# Reading the interface of a minibinder for a Deinococcus DUF3775 protein

Our target is a DUF3775 domain-containing protein from Deinococcus, possibly just one domain of it.

Target sequence: MSGRWADLHPVQRNYALALEEVKRVAVDVAFVQDLITLRFDHGDCTEQEWAELMDQADEELGLNAARAARDQALSALLVWGRTHTAQLRQVFAHRFTPDELAALDRIFDVFTRRGEVARMLLRLKVAA

Starting minibinder: SEEVKNYHNFLEFILEGLEDHYDEFKELAKEKGATKESEELLEEIVDVYENIKKIKEWLKKQLQ

Predicted starting complex, target first:
Amino acid sequence: MSGRWADLHPVQRNYALALEEVKRVAVDVAFVQDLITLRFDHGDCTEQEWAELMDQADEELGLNAARAARDQALSALLVWGRTHTAQLRQVFAHRFTPDELAALDRIFDVFTRRGEVARMLLRLKVAA
Amino acid sequence: SEEVKNYHNFLEFILEGLEDHYDEFKELAKEKGATKESEELLEEIVDVYENIKKIKEWLKKQLQ
């Protein structure tokens, strides 16, 4: 970990750490949710209690907060990276295809549109 | 050079971000039901990912 990231810009390092924290917390949430499901399977809680505990596990273990921190760190990386992406594009334009150069231009749009489309999807009811 | 290494490392993190967000977004779209907008975005993420990967691999070769 430390040797791999010793040469990283602080913004890159912050994103890497935030991403690892999301993964660590997600493992913890999955473990707790498995235990909650075992309680339900053994008749130790009602279906309503199971559903409530499953939802509460994400919040109580900080998965939502970790994902928010990751998304914030990603935004900082993208802002910092716009200057470097423009420099990369300018310096090496003769080496890359038009499709590759276009992809550099679209990185930031893809992440922004993901957020917008995700909000639209969350307003839909679960499909039957 | 140092600058090439910085570009490579930046793109490597972008690729990880694209992959993670693709996976999360794909699962959300499956849960809620695919729409034209969600399908188009998933395809665009793949296209951007593949092209950025080519750039990253070229940069990696320059560092060897």
């Amino acid at each position: 970990m430390s040797g791999r990231w010793a040469d990283l810009h602080p913004v890159q390092r912050n994103y890497a750490l935030a991403l690892e924290e999301v993964k660590r917390v997600a493992v913890d949430v999955a473990f707790v949710q498995d235990l909650i499901t075992l309680r339900f399977d053994h008749g130790d809680c009602t279906e309503q209690e199971w559903a409530e505990l499953m939802d509460q596990a994400d919040e109580e273990l900080g998965l939502n907060a970790a994902r928010a921190a990751r998304d914030q760190a990603l935004s900082a990386l993208l802002v910092w990276g716009r200057t470097h992406t423009a420099q990369l594009r300018q310096v090496f334009a003769h080496r890359f295809t038009p499709d590759e150069l276009a992809a550099l231009d679209r990185i930031f749009d893809v992440f922004t549109r993901r957020g917008e489309v995700a909000r639209m999807l969350l307003r839909l009811k679960v499909a039957a | 050079s140092e600058e090439v290494k910085n570009y490579h490392n930046f793109l490597e993190f972008i690729l990880e971000g694209l992959e993670d967000h693709y996976d999360e977004f794909k699962e959300l779209a499956k849960e809620k039901g695919a729409t034209k907008e969600s399908e188009e975005l998933l395809e665009e993420i793949v296209d951007v990912y593949e092209n950025i990967k080519k750039i990253k691999e070229w940069l990696k070769k320059q560092l060897q």

All the structures and binding effects here come from computation rather than measurement.

## Helix 1 and its nonpolar contacts

Trial 1 makes three mutations in the binder's first helix: Y7P, F10I and L18K. Predicted affinity, relative to the start, is far lower. Originally, Y7 lies against target H84, Q87, L88 and F92, F10 against target L77, W80 and G81, and L18 against target F111. The variant cannot be placed reliably on the target. Proline may disrupt the helix, and lysine brings charge to a nonpolar contact, but we cannot apportion the blame.

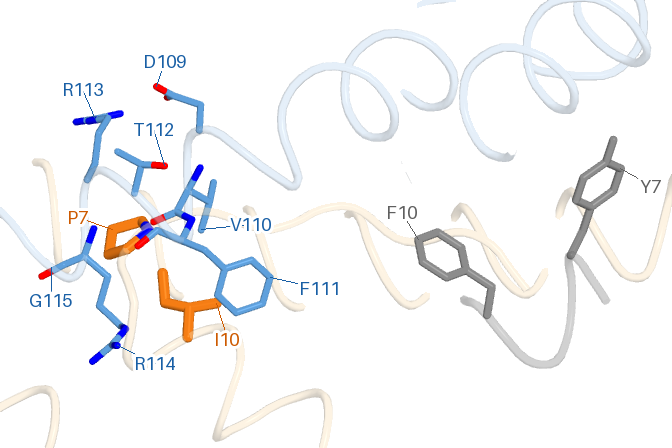
F10I and Y7P, laid onto the starting pose, with old side chains gray, new ones orange and target residues D109 to G115 blue. Each close-up shows one of several predicted models, with close polar atoms joined by dashes; the text counts only contacts that most of the models share.

Trial 2 is F10Y alone, and in the model it looks like a better binder than the start. The ring still meets target L77, W80 and G81, and now reaches T85 too. Tyrosine plausibly preserves the aromatic fit while offering a hydroxyl to a polar neighbour. We carry F10Y forward.

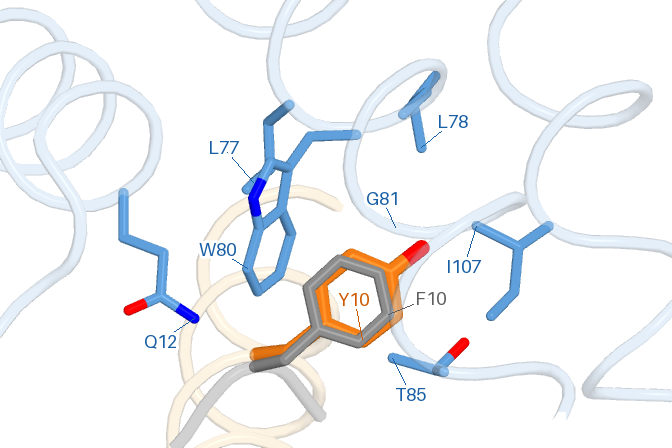
F10Y with target L77, W80, G81 and T85.

Trial 3 brings F13V and D20E, and the predicted hold on the target is tighter. Valine keeps target L8 and Y15 but gives up Q12 and A16. Binder D20 only grazed target L19 and R70, whereas the longer glutamate rests on the leucine and forms a salt bridge with the arginine. This trial cannot separate the mutations, and both join the best design so far.

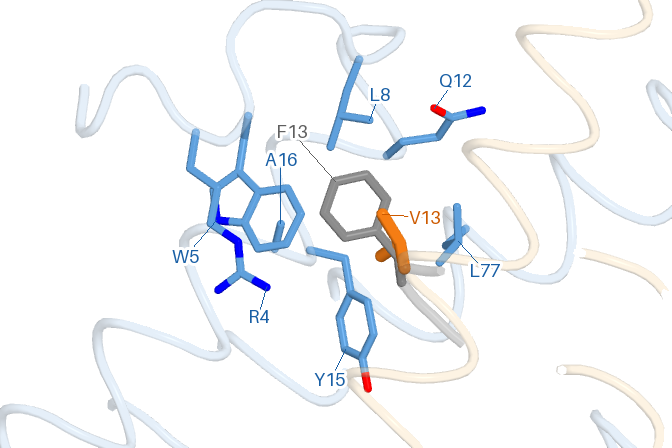
F13V with target L8, Q12, Y15 and A16.

## Facing the target's arginines

Trial 4 restores aspartate with E20D. Benchmarked against the best design so far, it ranks about equally for predicted binding. In this model, either acid reaches target L19 and pairs with R70. That points to F13V as the source of the previous gain, even though valine touches less of the target. We keep E20.

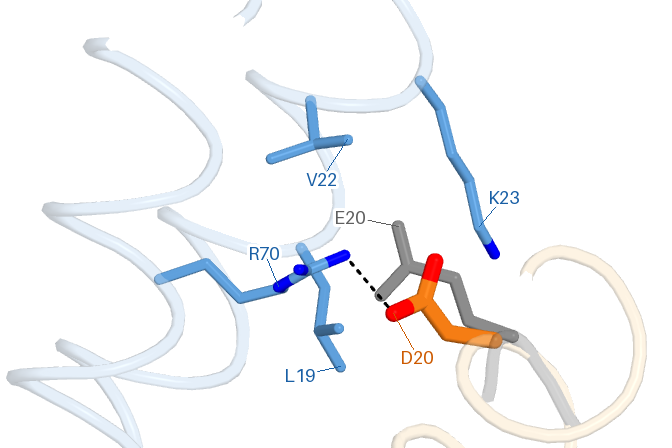
E20D with target L19, V22, K23 and R70.

Trial 5, H21A, is expected to bind about as strongly as the best design so far. Histidine touches target F111 and R114, and alanine retains only R114. Meanwhile, binder E20 gains a salt bridge to that arginine, which may compensate. The ring appears dispensable, but the mutation is not adopted here.

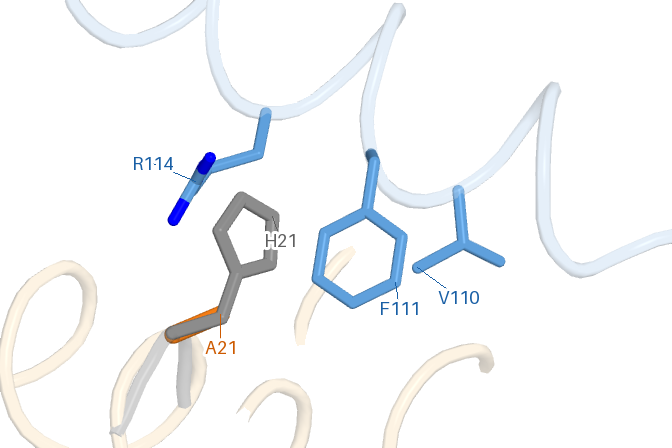
H21A with target V110, F111 and R114.

Trial 6 takes us to helix 2 with E44Q, and computed affinity is similar. Glutamate forms salt bridges with target R106 and R113, but also sits near the negative charge of target D109. Glutamine keeps only the contact with target V110. Perhaps losing attraction and repulsion together evens things out. E44 stays.

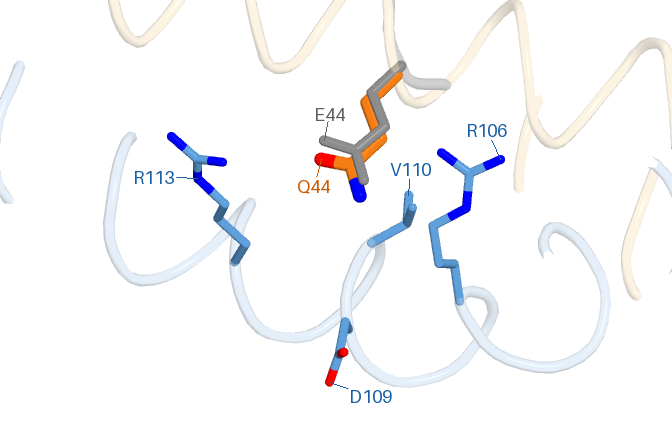
E44Q with target R106, D109, V110 and R113.

## Around the middle of helix 1

Trial 7 combines V13F, A29I and I55M, and the modelled variant looks like a far worse binder than the best design so far. Phenylalanine regains target Q12 and A16. Binder position 29 still only brushes target L121, and methionine keeps isoleucine's target partners F96, E100 and L104. These contacts do not explain the drop, although it agrees with the earlier preference for valine at 13.

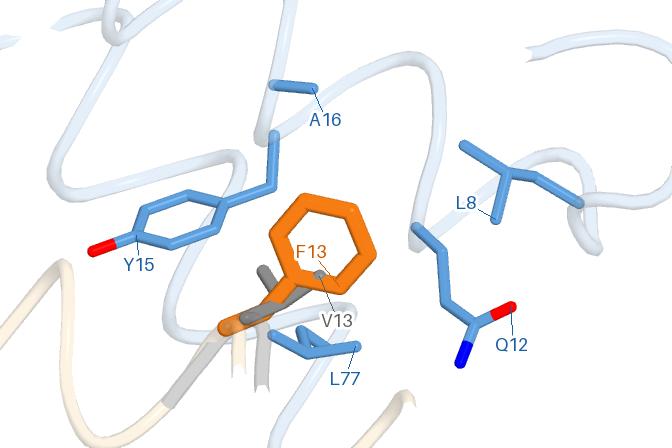
V13F with target L8, Q12, Y15 and A16.

Trial 8 is a single mutation, G17V, and the predicted hold is far looser. Glycine scarcely reaches target Y15, L19 and F111, while valine presses against Y15, L74 and F111. But notice what happens along the helix: binder N6 loses its backbone hydrogen bond with target Q12, and binder V13 loses target L8. The likely reading is that glycine lets the helix sit close, and added bulk displaces it.

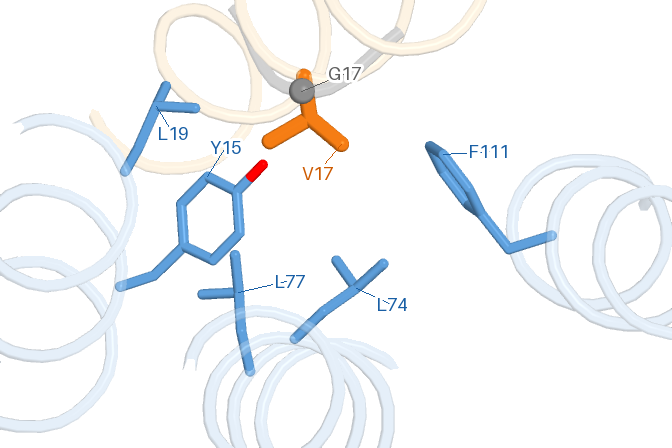
G17V with target Y15, L19, L74 and F111.

Trial 9 introduces I14K, E24R and F25M, and ranks below the best design so far for predicted binding. Lysine at 14 keeps target I107 but loses F111. Binder E24 had salt bridges to target R67, R70 and R114, and arginine instead puts positive charge beside R67. Methionine at 25 keeps target V117 and A118 but loses R114 and L121. The charge reversal is a natural suspect, though any of these mutations could contribute.

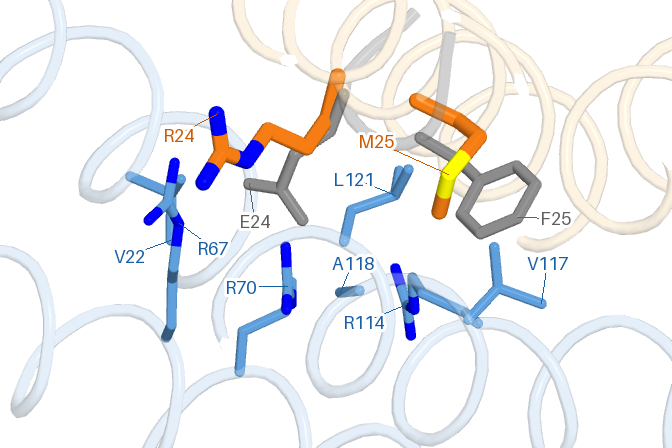
F25M and E24R with target R67, R70, R114, V117 and A118.

Trial 10, E20W with L28R, is expected to bind about as strongly as the best design so far. Tryptophan trades the salt bridge with target R70 for a broad contact across L19, V22, K23 and A26. Arginine at 28 leaves target A118 and L121 and approaches the like-charged R114, while binder F25 also loses nonpolar contacts. Gains and losses may cancel, and we keep neither mutation.

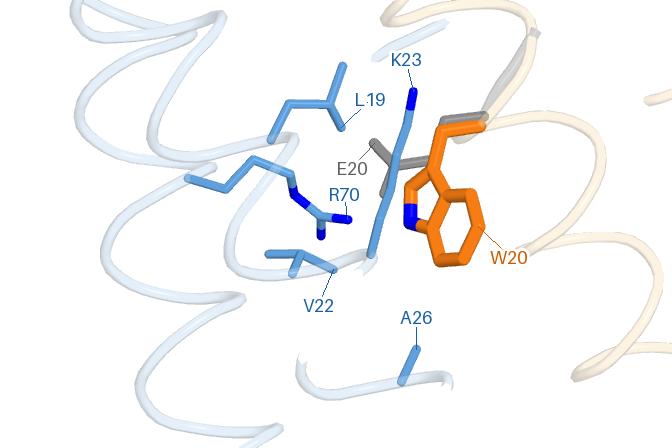
E20W with target L19, V22, K23, A26 and R70.

Trial 11 is H21D, and predicted affinity is again similar. Aspartate preserves histidine's contacts with target F111 and R114 and adds a salt bridge to the arginine. The cost of stripping water from the charges may offset that attraction. So histidine, alanine and aspartate all seem acceptable here, and the design stays as it is.

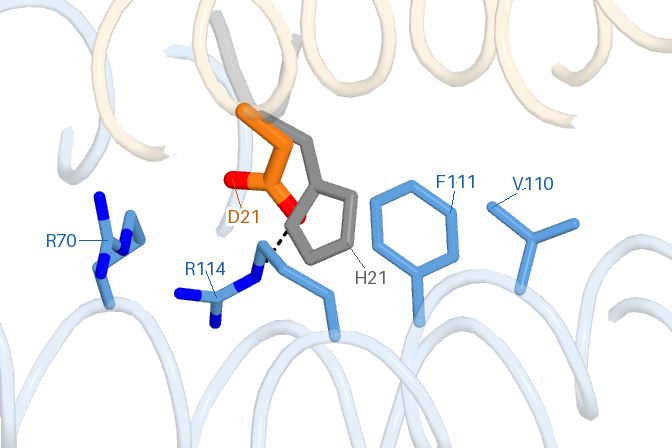
H21D with target R70, F111 and R114.

Trial 12 pairs I14N with G17I, and in the model this looks like a far worse binder. Asparagine hardly reaches target I107 and F111, which the original isoleucine covered. At 17, isoleucine pushes against target Y15 and F111, and binder N6 again loses its hydrogen bond with target Q12. That echoes G17V, although a polar residue at 14 may add its own cost.

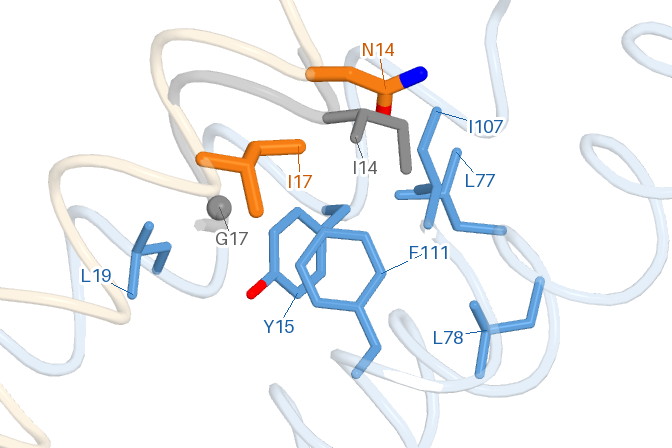
G17I and I14N with target Y15, I107 and F111.

## Helix 2 and the second half of helix 1

Trial 13 makes I55E, and the computed hold is neither tighter nor looser. Isoleucine, late in helix 2, lies against target F96, E100 and L104, while glutamate keeps only F96. Binder L11 picks up target L104, which may help explain why a charge is tolerated here. We retain isoleucine.

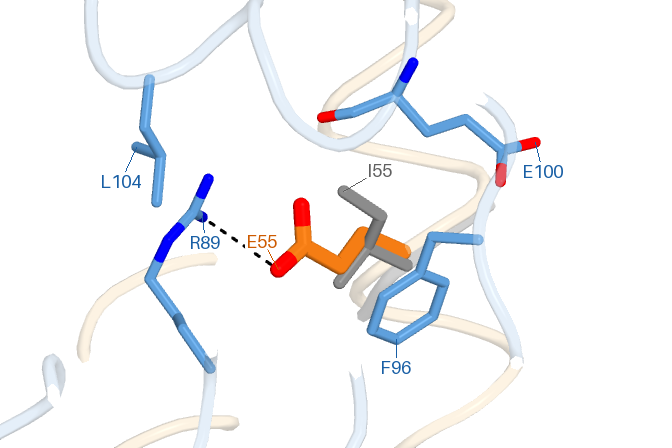
I55E with target F96, E100 and L104.

Trial 14 combines G17L and I45Y. Set against the best design so far, it ranks lower for predicted binding. Binder position 45 touches target V110 with either side chain. Leucine at 17 makes firmer contact with target F111 than glycine did, but binder V13 and E20 lose target L8 and L19, respectively. Crowding at 17 fits once more, though we cannot rule out a cost from the tyrosine.

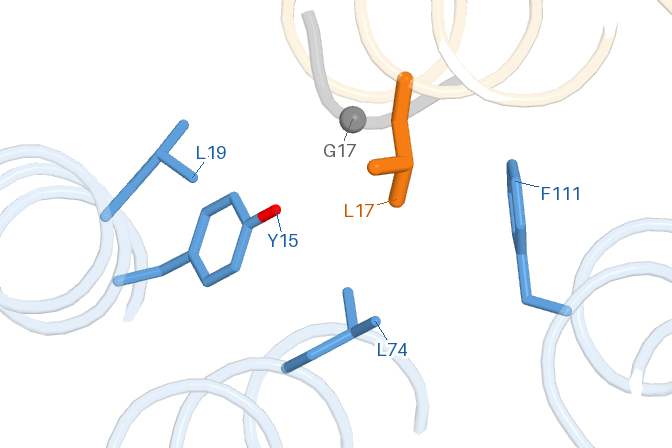
G17L with target Y15, L19, L74 and F111.

Trial 15, with H21A, F25I and E31R, is expected to bind more strongly than the best design so far. Alanine again gives up target F111. Isoleucine at 25 keeps target R114, V117 and A118 but loses L121. Binder E31 had no consistent partner, whereas arginine lies along target W50 and M54 and forms salt bridges with D55 and D58.

Arginine suits that patch, with a long stem for the nonpolar residues and a positive tip for the acids. Since H21A alone made little difference, E31R is an attractive explanation, but it is never separated from F25I. We carry all three forward.

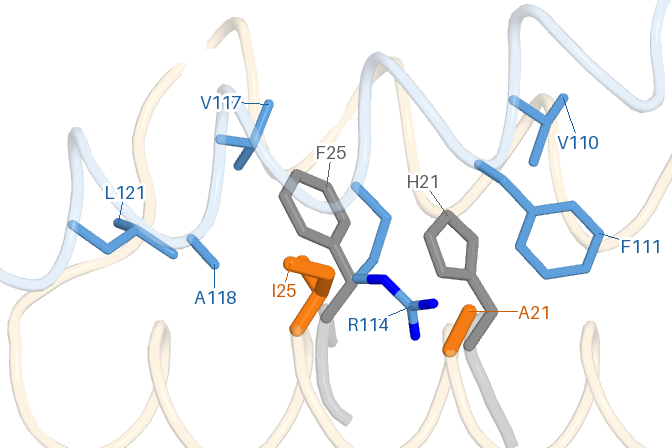
F25I and H21A with target F111, R114, V117, A118 and L121.

## Leucines and polar side chains across the interface

Trial 16 makes E16H, L41F and L59Q, and predicted affinity is lower than for the updated design. Histidine at 16 forfeits glutamate's salt bridges with target R4 and K23 and only skims W5. Phenylalanine at 41 adds target V110 to the existing R113, R114 and V117. Glutamine at 59 largely lets go of target F92. Lost charge pairing and nonpolar contact may outweigh anything the ring adds, but the individual effects are unresolved.

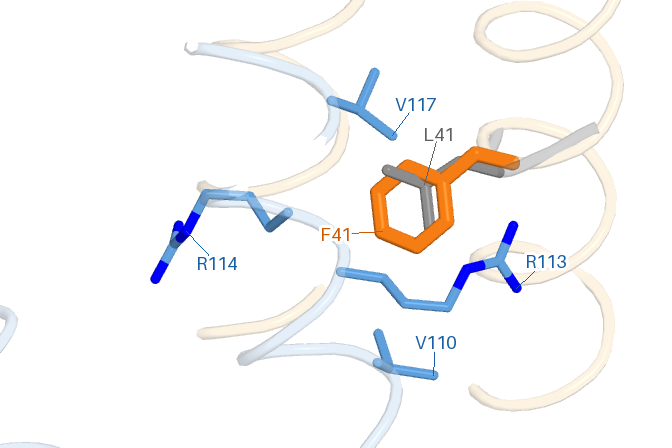
L41F with target V110, R113, R114 and V117.

Trial 17 is L18V with E44W, which in the model looks like a worse binder than the best design so far. The shorter valine loses leucine's contact with target F111 and finds no lasting replacement. Tryptophan spreads over target V110, R113 and V117, at the expense of the salt bridges to R106 and R113. Because E44Q lost those bridges without evident harm, suspicion falls on the shortened leucine or on tryptophan's bulk.

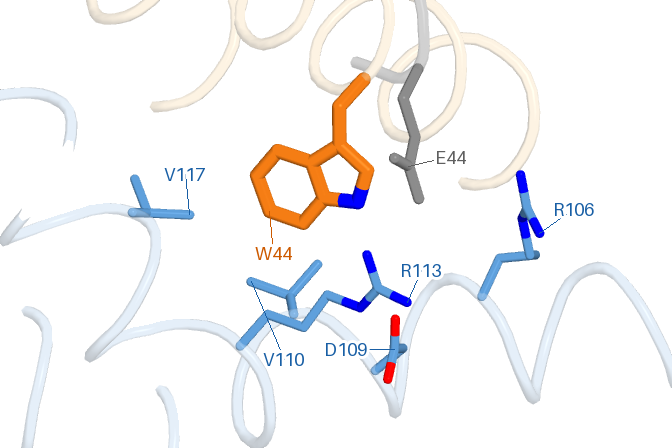
E44W with target R106, V110, R113 and V117.

Trial 18 is Y7Q, and it ranks about level with the best design so far for predicted binding. Tyrosine, early in helix 1, rests on target T85, L88 and R89. Glutamine stays against target L88 and forms a hydrogen bond with its backbone, which may make up for the missing ring. We keep tyrosine.

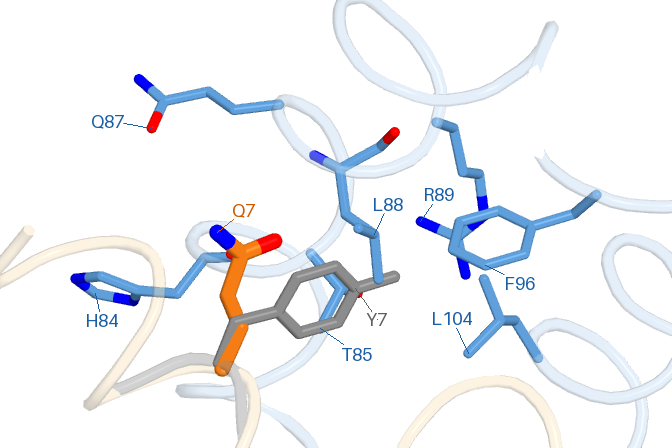
Y7Q with target T85, L88 and R89.

## The whole interface

The best design overall comes from trial 15. It carries F10Y, F13V, D20E, H21A, F25I and E31R, has a confidently modelled interface, and ranks far above the start for predicted binding.

Final minibinder: SEEVKNYHNYLEVILEGLEEAYDEIKELAKRKGATKESEELLEEIVDVYENIKKIKEWLKKQLQ

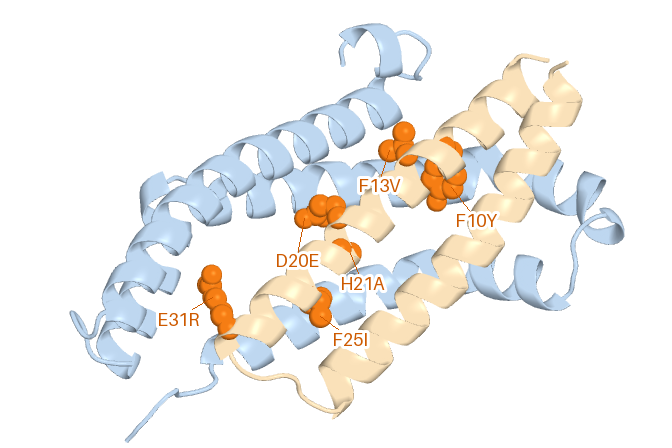
The whole final complex, with the target pale blue, the binder pale orange and side chains that differ from the start as orange spheres.

So what does this target want? Along binder helix 1, the predictions favor tyrosine at 10 beside target W80 and T85, valine over phenylalanine at 13, and glycine at 17 opposite target Y15 and F111. With less certainty, because the mutations came in groups, they favor nonpolar side chains at 14 and 18 that reach target I107 and F111. Binder I25, L28 and L41 extend the nonpolar contact around target V117 and A118, and binder I52, W58 and L59 continue it along helix 2.

Around these, the favored design matches charges: glutamate at 16 for target R4 and K23, glutamate at 24 for target R67, R70 and R114, and arginine at 31 for target D55 and D58. Binder positions 7, 20, 21, 44 and 55 each accept at least one alternative with little predicted change.

The predictions argue most clearly against bulk at binder position 17. They also disfavor combinations that put proline in helix 1, polar residues at 14 or 18, or positive charge at 24. And they give no automatic reward for extra contact: a side chain that touches more of the target can still leave the whole binder fitting less well.